The target is phosphoglycolate phosphatase from Burkholderiales.

Target sequence: MSTAPKTREFDLIAFDWDGTLFDVNGMGLFDGVLPMLQDLRKRQQVLTVATGKSRKGLSEALSTLQLQSLFGASRTADETAGKPHPLMLHELMGEFGVPPERTLMVGDTTHDLEMAQRAGCSSVGVSYGAHDPTQFAVWQPRFVAHTVRELHDWLLVNG

Starting minibinder: SEKEIMRILKIIIEILRARLKRAQERVARGINREENERIIKILKKMLMFAWYRYYEIKWRRERRQQ

This is the structural model for those sequences.
């Protein structure tokens, strides 16, 4: 299949943290997440976090993993309205001036996908996190990745 | 009507996006940097509210059709 990268579809990518990038059971990033984020950053895409964690919790995780410089911004549930309310995505979009049609939400729960649909954004679900992916279809994600490698490949081709 | 509000918001969004692009280009060229940085902040906030309002209306309309 052609992988011609003539047009990048998304200027801003928002990731959930727990269950999407961070493996709570393994107490670290899922294997392959760091190379994925590094590749996306080279493409001058704005990487952000939209999480149900508190600001304190996210800040500690980013500091512990030394990942602060990979993300241009983040939003947490204690700073804004919680998922599936679209406000945290709209705040990130406003911060960077990126329209909803060029914004992608990546998450492992139906709340992530619902938030994206409400915000007017595209979404990708991951099946390796908290929610059963059979519940994702109603929110019309662009893709459901079953591994980090699948997510990485999809984002490089379609992101 | 909701359709007319959405149409107006879409026009407003297009105007704001064009103004934002111009202000960002002026900052990049060093033209009135401080003033244009203030304009950029205002425009981004206005875009946030306009996008939010537009997509909330769109979402509500789509839910009623389901």
């Amino acid at each position: 299949m052609s992988t011609a990268p003539k047009t990048r579809e998304f200027d801003l990518i928002a990731f959930d943290w727990d269950g999407t990038l961070f493996d709570v059971n393994g107490m670290g990033l899922f294997d392959g997440v760091l190379p994925m984020l590094q590749d996306l950053r080279k493409r001058q895409q704005v990487l952000t976090v939209a999480t149900g964690k508190s600001r304190k919790g996210l800040s500690e995780a980013l500091s512990t993993l030394q990942l602060q410089s990979l993300f241009g911004a983040s939003r947490t549930a204690d700073e804004t309205a919680g998922k599936p309310h679209p406000l945290m995505l709209h705040e990130l979009m406003g911060e960077f001036g990126v329209p909803p049609e060029r914004t992608l939400m990546v998450g492992d729960t139906t709340h992530d996908l619902e938030m994206a649909q409400r915000a007017g954004c595209s979404s990708v679900g991951v099946s390796y996190g908290a929610h059963d992916p059979t519940q994702f279809a109603v929110w019309q994600p662009r893709f459901v990745a079953h591994t980090v490698r699948e997510l990485h490949d999809w984002l490089l081709v379609n992101g | 009507s909701e359709k007319e509000i959405m149409r107006i918001l879409k026009i407003i969004i297009e105007i704001l996006r064009a103004r934002l692009k111009r202000a960002q280009e002026r900052v990049a060229r060093g033209i009135n940097r401080e003033e244009n940085e203030r304009i950029i902040k205002i425009l981004k906030k206005m875009l946030m509210f306009a996008w939010y309002r537009y997509y909330e209306i769109k979402w509500r309309r789509e839910r009623r059709q389901q």

All structures here, and all verdicts on whether a swap helped or hurt binding, were computed rather than measured.

## Mutant 1: R29Q+K44R

The R29Q+K44R variant was predicted to lose affinity. In the starting binder, Lys44 on helix 2 lay against target Gly94, Glu95, Phe96 and Gly97 and hydrogen-bonded to the Glu95 backbone, while Arg29 on helix 1 had no lasting contact. Arginine preserves lysine's charge, yet the mutant could not be placed reliably on the target, so the contacts offered no explanation. The starting design remained the running best.

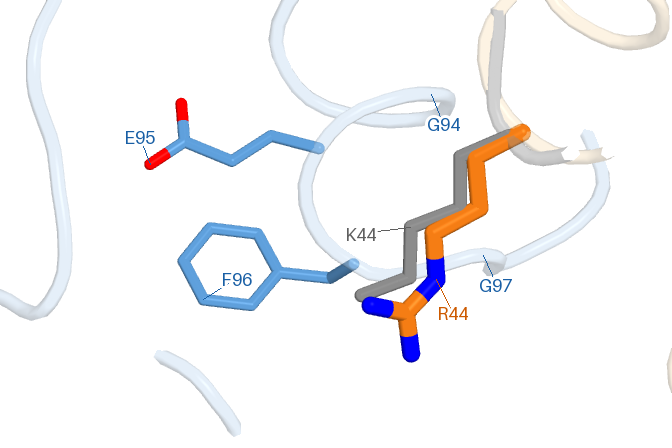
K44R beside target Gly94 to Gly97, with the old side chain in gray, the new one in orange and target residues in blue. These views use one predicted model apiece and draw its polar contacts as dashes; a bond that most other predictions lack is treated as absent in the text.

## Mutant 2: M48Y

In silico, the M48Y variant's affinity declined sharply relative to the running best. Met48, on binder helix 2, had rested against target His90 and Glu91, and with tyrosine there the binding mode became uncertain. Methionine is slim and flexible, so it may follow this helical surface in a way that a rigid ring cannot.

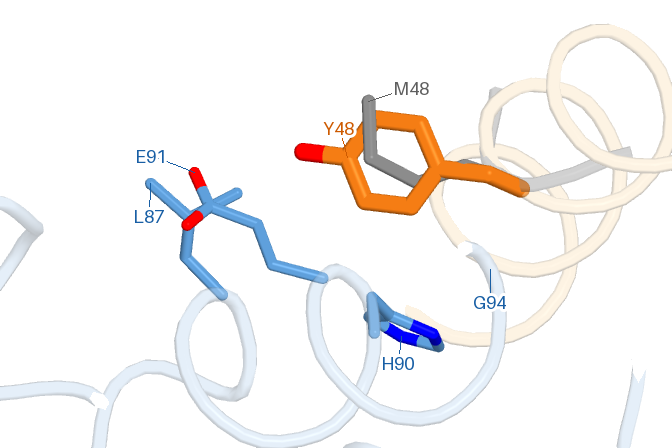
M48Y with target Leu87, His90, Glu91 and Gly94.

## Mutant 3: K44F+M48R

The K44F+M48R variant was modelled as a much weaker binder than the running best. Phenylalanine cannot donate Lys44's hydrogen bond to the target Glu95 backbone, and arginine put a charge where Met48 had provided nonpolar contact with target His90. No convincing complex emerged, and either swap could have been responsible.

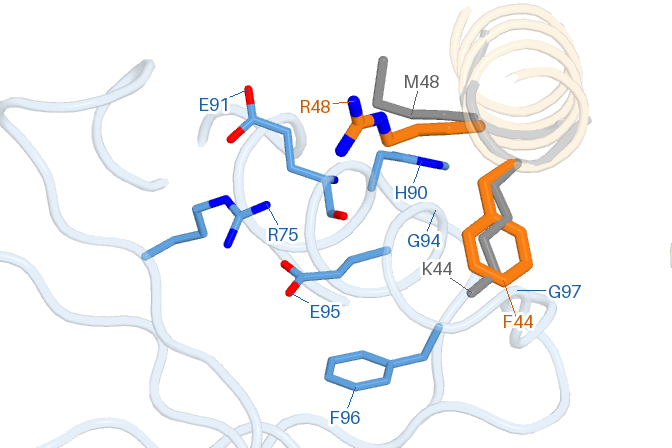
K44F and M48R laid onto the earlier pose, near target His90, Glu91 and Gly94 to Gly97.

## Mutant 4: K44L+M48Q+W51Y

The K44L+M48Q+W51Y variant lost a great deal of predicted affinity. Trp51 on binder helix 2 had covered target Met93 and the loop from Gly97 to Pro100, a largely nonpolar patch suited to a broad indole ring. Tyrosine offers less surface, but position 44 also lost its hydrogen-bond donor and position 48 became polar. The mutant's placement was unresolved, and these effects could not be separated.

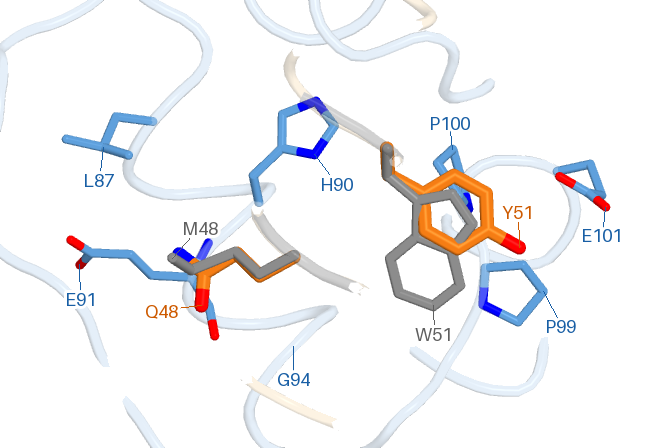
W51Y and M48Q overlaid on the earlier pose, with target His90, Glu91, Pro99 and Pro100.

## Mutant 5: Y52R+Y55F+E56K

Computed affinity for Y52R+Y55F+E56K fell far below that of the running best. Along binder helix 2, Tyr52 had contacted target His85, Pro86 and His90, Tyr55 had met target Pro100, Ala119 and Gly120, and Glu56 had formed a salt bridge with target Arg118. Lysine at 56 would turn that attraction into repulsion, one plausible reason why no dependable binding mode appeared.

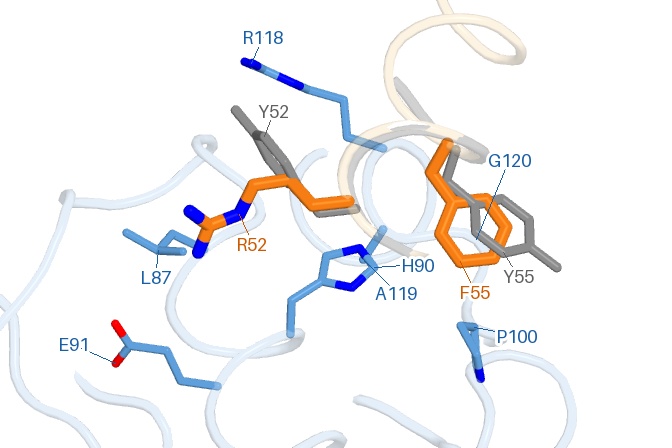
Y55F and Y52R laid onto the earlier pose, with target His90, Pro100, Arg118 and Ala119.

## Mutant 6: M48K+Y52F+Y55W

The M48K+Y52F+Y55W variant was predicted to bind far more weakly than the running best. It introduced a charge near target His90, removed the hydroxyl from binder Tyr52 and enlarged the ring facing target Pro100 and Ala119. Keeping positions 52 and 55 aromatic was not enough to preserve a well-defined complex in this combination.

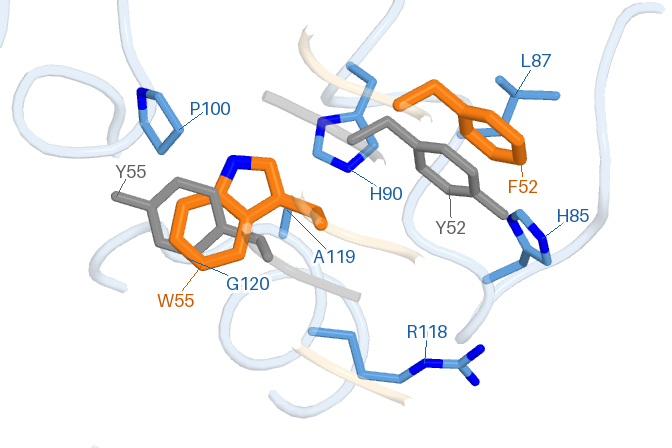
Y55W and Y52F with target His85, His90, Pro100 and Ala119.

## Mutant 7: R17V+Y55W+E56R

The R17V+Y55W+E56R variant suffered a large loss of modelled affinity. Arg17 had reached from binder helix 1 to lie against target Pro99 and pair with target Glu101. Valine cannot make that salt bridge, and arginine at 56 would face the like charge of target Arg118. Losing the ion pairs may explain the uncertain placement, though the bulkier ring at 55 could also have contributed.

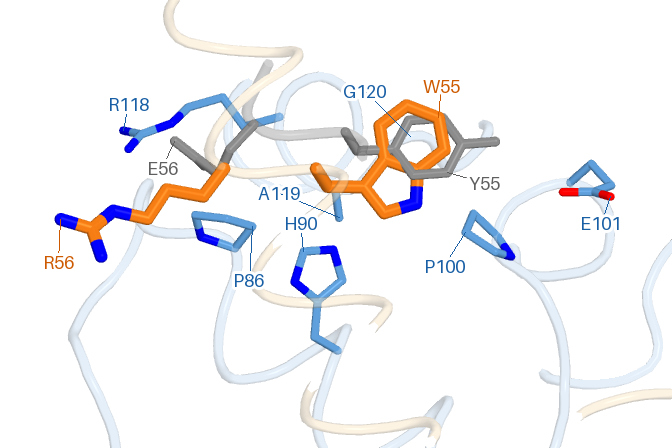
Y55W and E56R near target His90, Pro100, Glu101 and Arg118.

## Mutant 8: L20R

In silico, the L20R variant's affinity dropped steeply from the running best. Leu20 on binder helix 1 had only grazed target Gly97, yet the mutant had no clear position on the target. So slight a contact hardly explains the loss. Perhaps a long, charged side chain did not fit there, or it disturbed the binder's own packing.

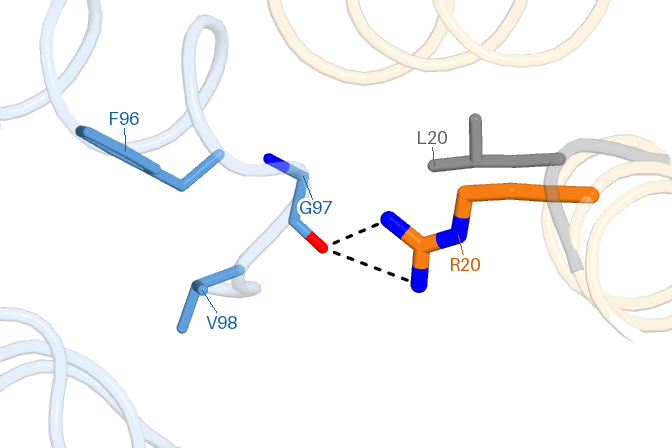
L20R beside target Phe96, Gly97 and Val98.

## Mutant 9: R17L+L20R+Y52W

The R17L+L20R+Y52W variant was computed to be a much weaker binder than the running best. Leucine at 17 gave up the charge that paired with target Glu101, and tryptophan at 52 added bulk near target His85 and His90. No trustworthy complex resulted. Since L20R had been very costly alone, this said little about the other swaps.

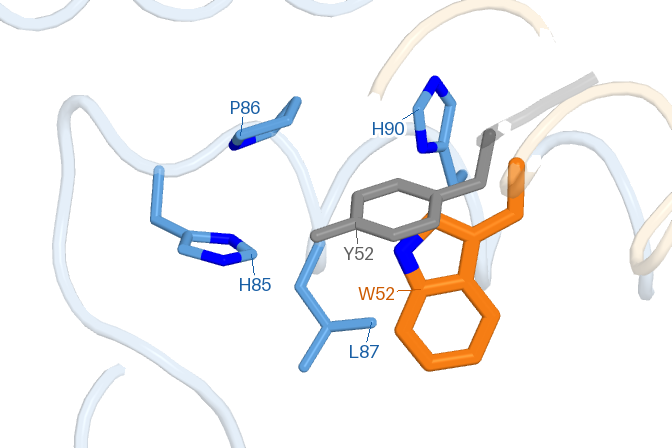
Y52W with target His85, Pro86, Leu87 and His90.

## Mutant 10: K44L+Y55F

The K44L+Y55F variant was predicted to lose much of its affinity. Both swaps removed polar groups: the amine that bonded to the target Glu95 backbone, and the hydroxyl on the ring beside target Pro100, Ala119 and Gly120. Those groups may matter near exposed backbone, but the complex was too uncertain to confirm this.

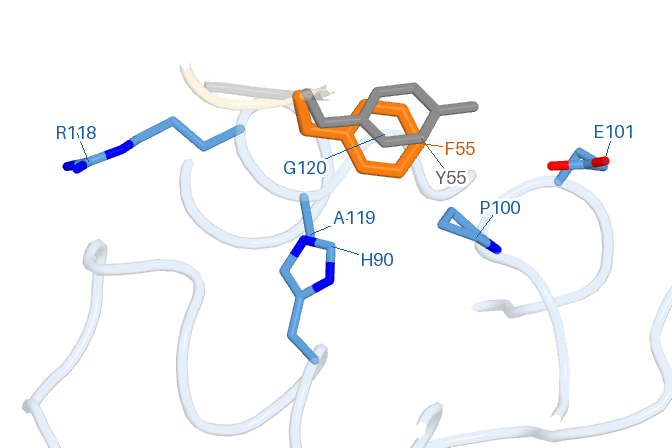
Y55F superimposed on the earlier pose, with target Pro100, Ala119 and Gly120.

## Mutant 11: M48L+W51R+Y55I

Modelled affinity for M48L+W51R+Y55I declined heavily relative to the running best. The rings of binder Trp51 and Tyr55 had both touched target Pro100, and aromatic faces generally sit well against proline. This mutant removed both rings and put a branched side chain at 48. It found no reliable fit, plausibly because that packing was gone.

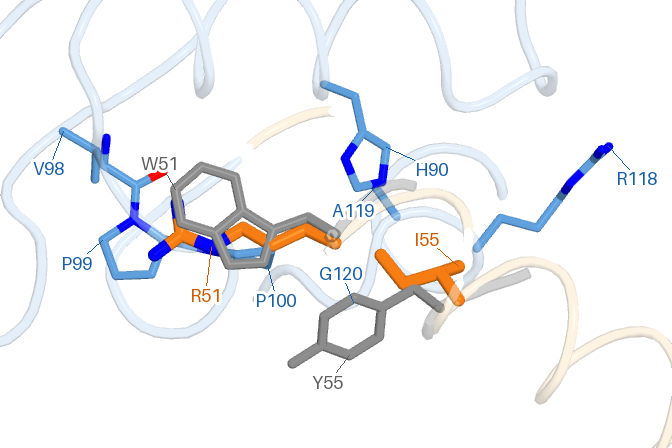
W51R and Y55I laid onto the earlier pose, near target Val98, Pro99, Pro100 and Ala119.

## Mutant 12: W59M

The W59M variant was predicted to be a far weaker binder than the running best. Trp59, toward the end of binder helix 2, had leaned on target Gln117 and Arg118. Methionine is also hydrophobic, yet it left the binding mode undefined, which suggests that these long polar side chains favor a broad, flat partner.

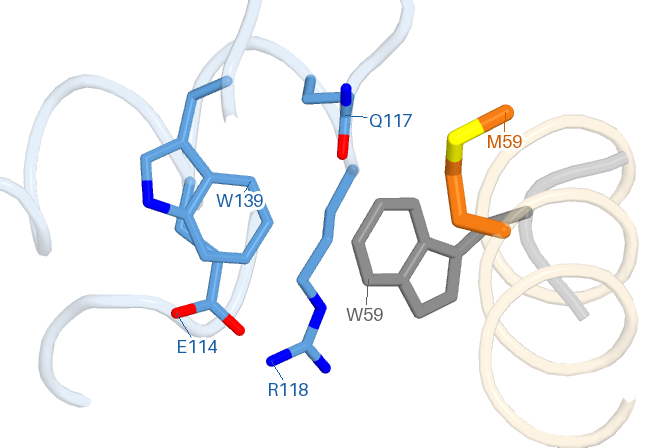
W59M with target Glu114, Gln117, Arg118 and Trp139.

## Mutant 13: K3L+I12Q

The K3L+I12Q variant gained predicted affinity. Both positions are on binder helix 1, and neither made sustained contact with the target before or after. Elsewhere, binder Met48 picked up a contact with target Gly94. The benefit was presumably indirect, perhaps through how the helices settled, and could not be assigned to either swap. Both were carried forward in the new running best.

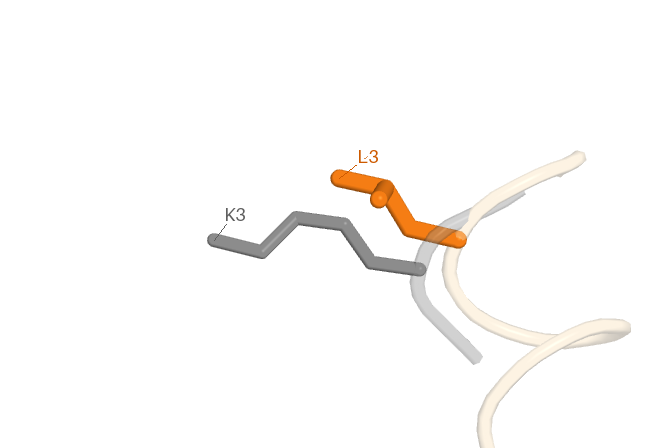
K3L, with no target residue close enough to draw.

## Mutant 14: I13D

In silico, the I13D variant's affinity improved greatly over the running best. Neither isoleucine nor aspartate at this helix 1 position held a contact with the target, and binder Met48 lost its contact with target Glu91, so the interface did not explain the gain. One guess is that Asp13, a helical turn from binder Arg17, helped orient that side chain. I13D joined the running best.

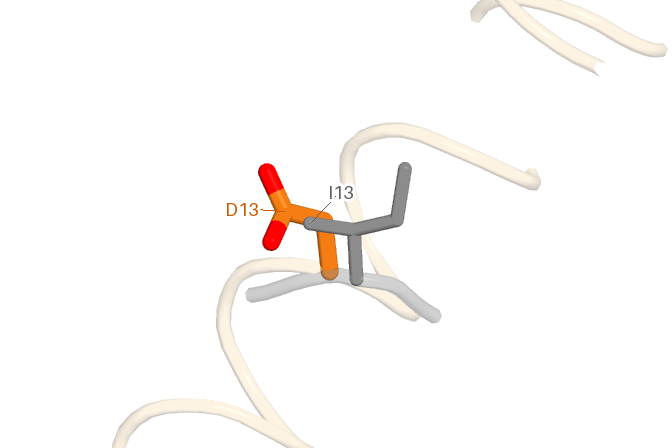
I13D, with no target residue near enough to be shown.

## Mutant 15: R17K+Y52F

The R17K+Y52F variant was modelled as a much weaker binder than the running best. Binder Lys17 still touched target Pro99 and paired with Glu101, and binder Phe52 kept the tyrosine's contacts with target His85 and His90. However, binder Asp13 now sat close to target Glu101. That repulsion may have contributed, as may the loss of the guanidinium or hydroxyl group. Neither swap was kept.

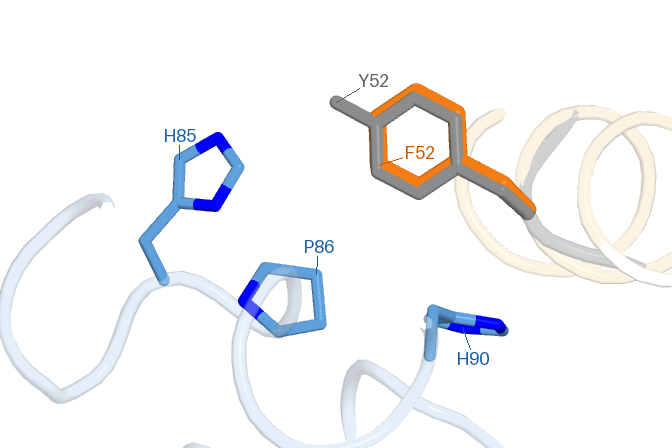
Y52F against target His85, Pro86 and His90.

## Mutant 16: W59H

The W59H variant showed a large loss of computed affinity. In the running best, Trp59 lay against target Arg118, and with histidine the binder could no longer be placed with confidence. A small aromatic ring thus fared poorly, as methionine had, which points to a need for tryptophan's wide face.

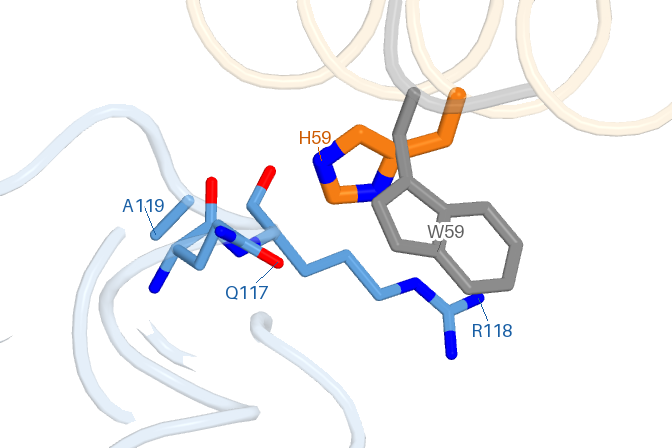
W59H overlaid on the earlier pose, with target Gln117, Arg118 and Ala119.

## Mutant 17: Y55R

The Y55R variant's predicted affinity fell far below that of the running best. Binder Tyr55 had nestled against target Pro100, Ala119 and Gly120, none of which offers arginine a countercharge, and target Arg118 is close by. Trading a ring for a positive charge probably suited this patch poorly, and no settled complex was found.

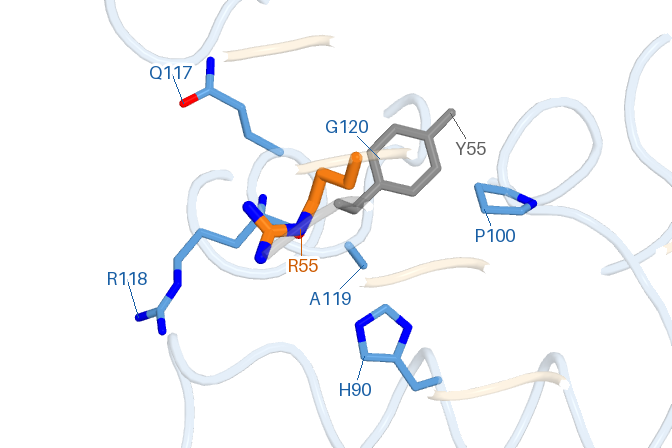
Y55R among target Pro100, Arg118, Ala119 and Gly120.

## Mutant 18: R22E+R29Q+K44R

The R22E+R29Q+K44R variant was predicted to be a stronger binder than the running best. By this stage binder Lys44 touched only target Phe96 and Gly97. Arg44 kept those contacts and restored the hydrogen bond to the target Glu95 backbone, while binder Trp59 regained target Gln117. Positions 22 and 29 on helix 1 had no persistent target contact before or after.

R29Q+K44R had lowered predicted affinity in the starting design, so arginine at 44 was no automatic improvement. The difference presumably came from R22E, the swaps accepted in between, or both. All three swaps were kept.

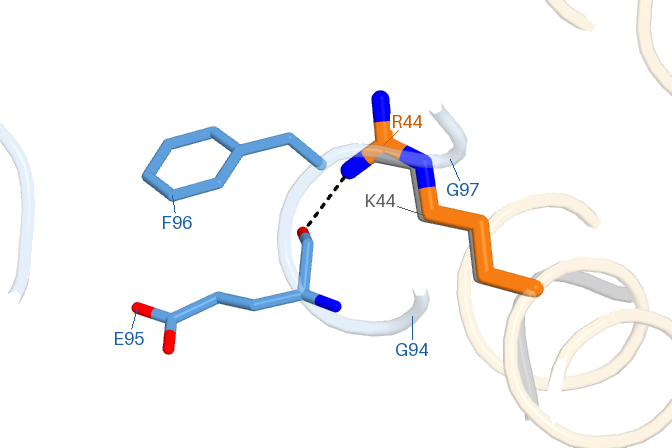
K44R with target Gly94, Glu95, Phe96 and Gly97.

## The resulting design

The best design overall was mutant 18, carrying K3L+I12Q+I13D+R22E+R29Q+K44R. It was predicted to bind far better than the start, with a confidently modelled interface.

Final sequence: SELEIMRILKIQDEILRARLKEAQERVAQGINREENERIIKILRKMLMFAWYRYYEIKWRRERRQQ

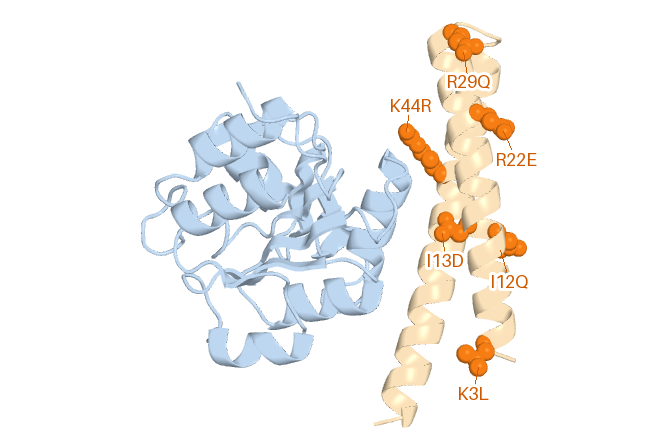
The whole final complex, with the target in pale blue, the binder in pale orange and side chains that differ from the start as orange spheres.

## What this target wants

The predictions favor an aromatic face on binder helix 2. In the final model, Trp51 covered target Met93 and Val98 to Pro100, Tyr52 met target His85, Pro86 and His90, and Tyr55 lay against target Pro100, Ala119 and Gly120. Trp59 contacted target Glu114, Gln117, Arg118 and Trp139, while Met48 fitted against target His90 and Gly94. Single swaps support a flexible nonpolar side chain at 48, an uncharged ring at 55 and a large ring at 59. Positions 51 and 52 were only changed in combinations, so their needs are less certain.

Around that face, the favored design paired binder Arg17 with target Glu101 and binder Glu56 with target Arg118, and had a hydrogen-bond donor at 44 for the target Glu95 backbone. The evidence for these also came from combined swaps.

The predictions argue against tyrosine at 48, arginine at 20 or 55, smaller side chains at 59 and, more tentatively, a positive charge at 56 or a nonpolar residue at 44. Every gain included swaps toward a more polar or more acidic helix 1 at positions outside the interface, so the favored approach is to preserve the contact face and adjust the scaffold around it.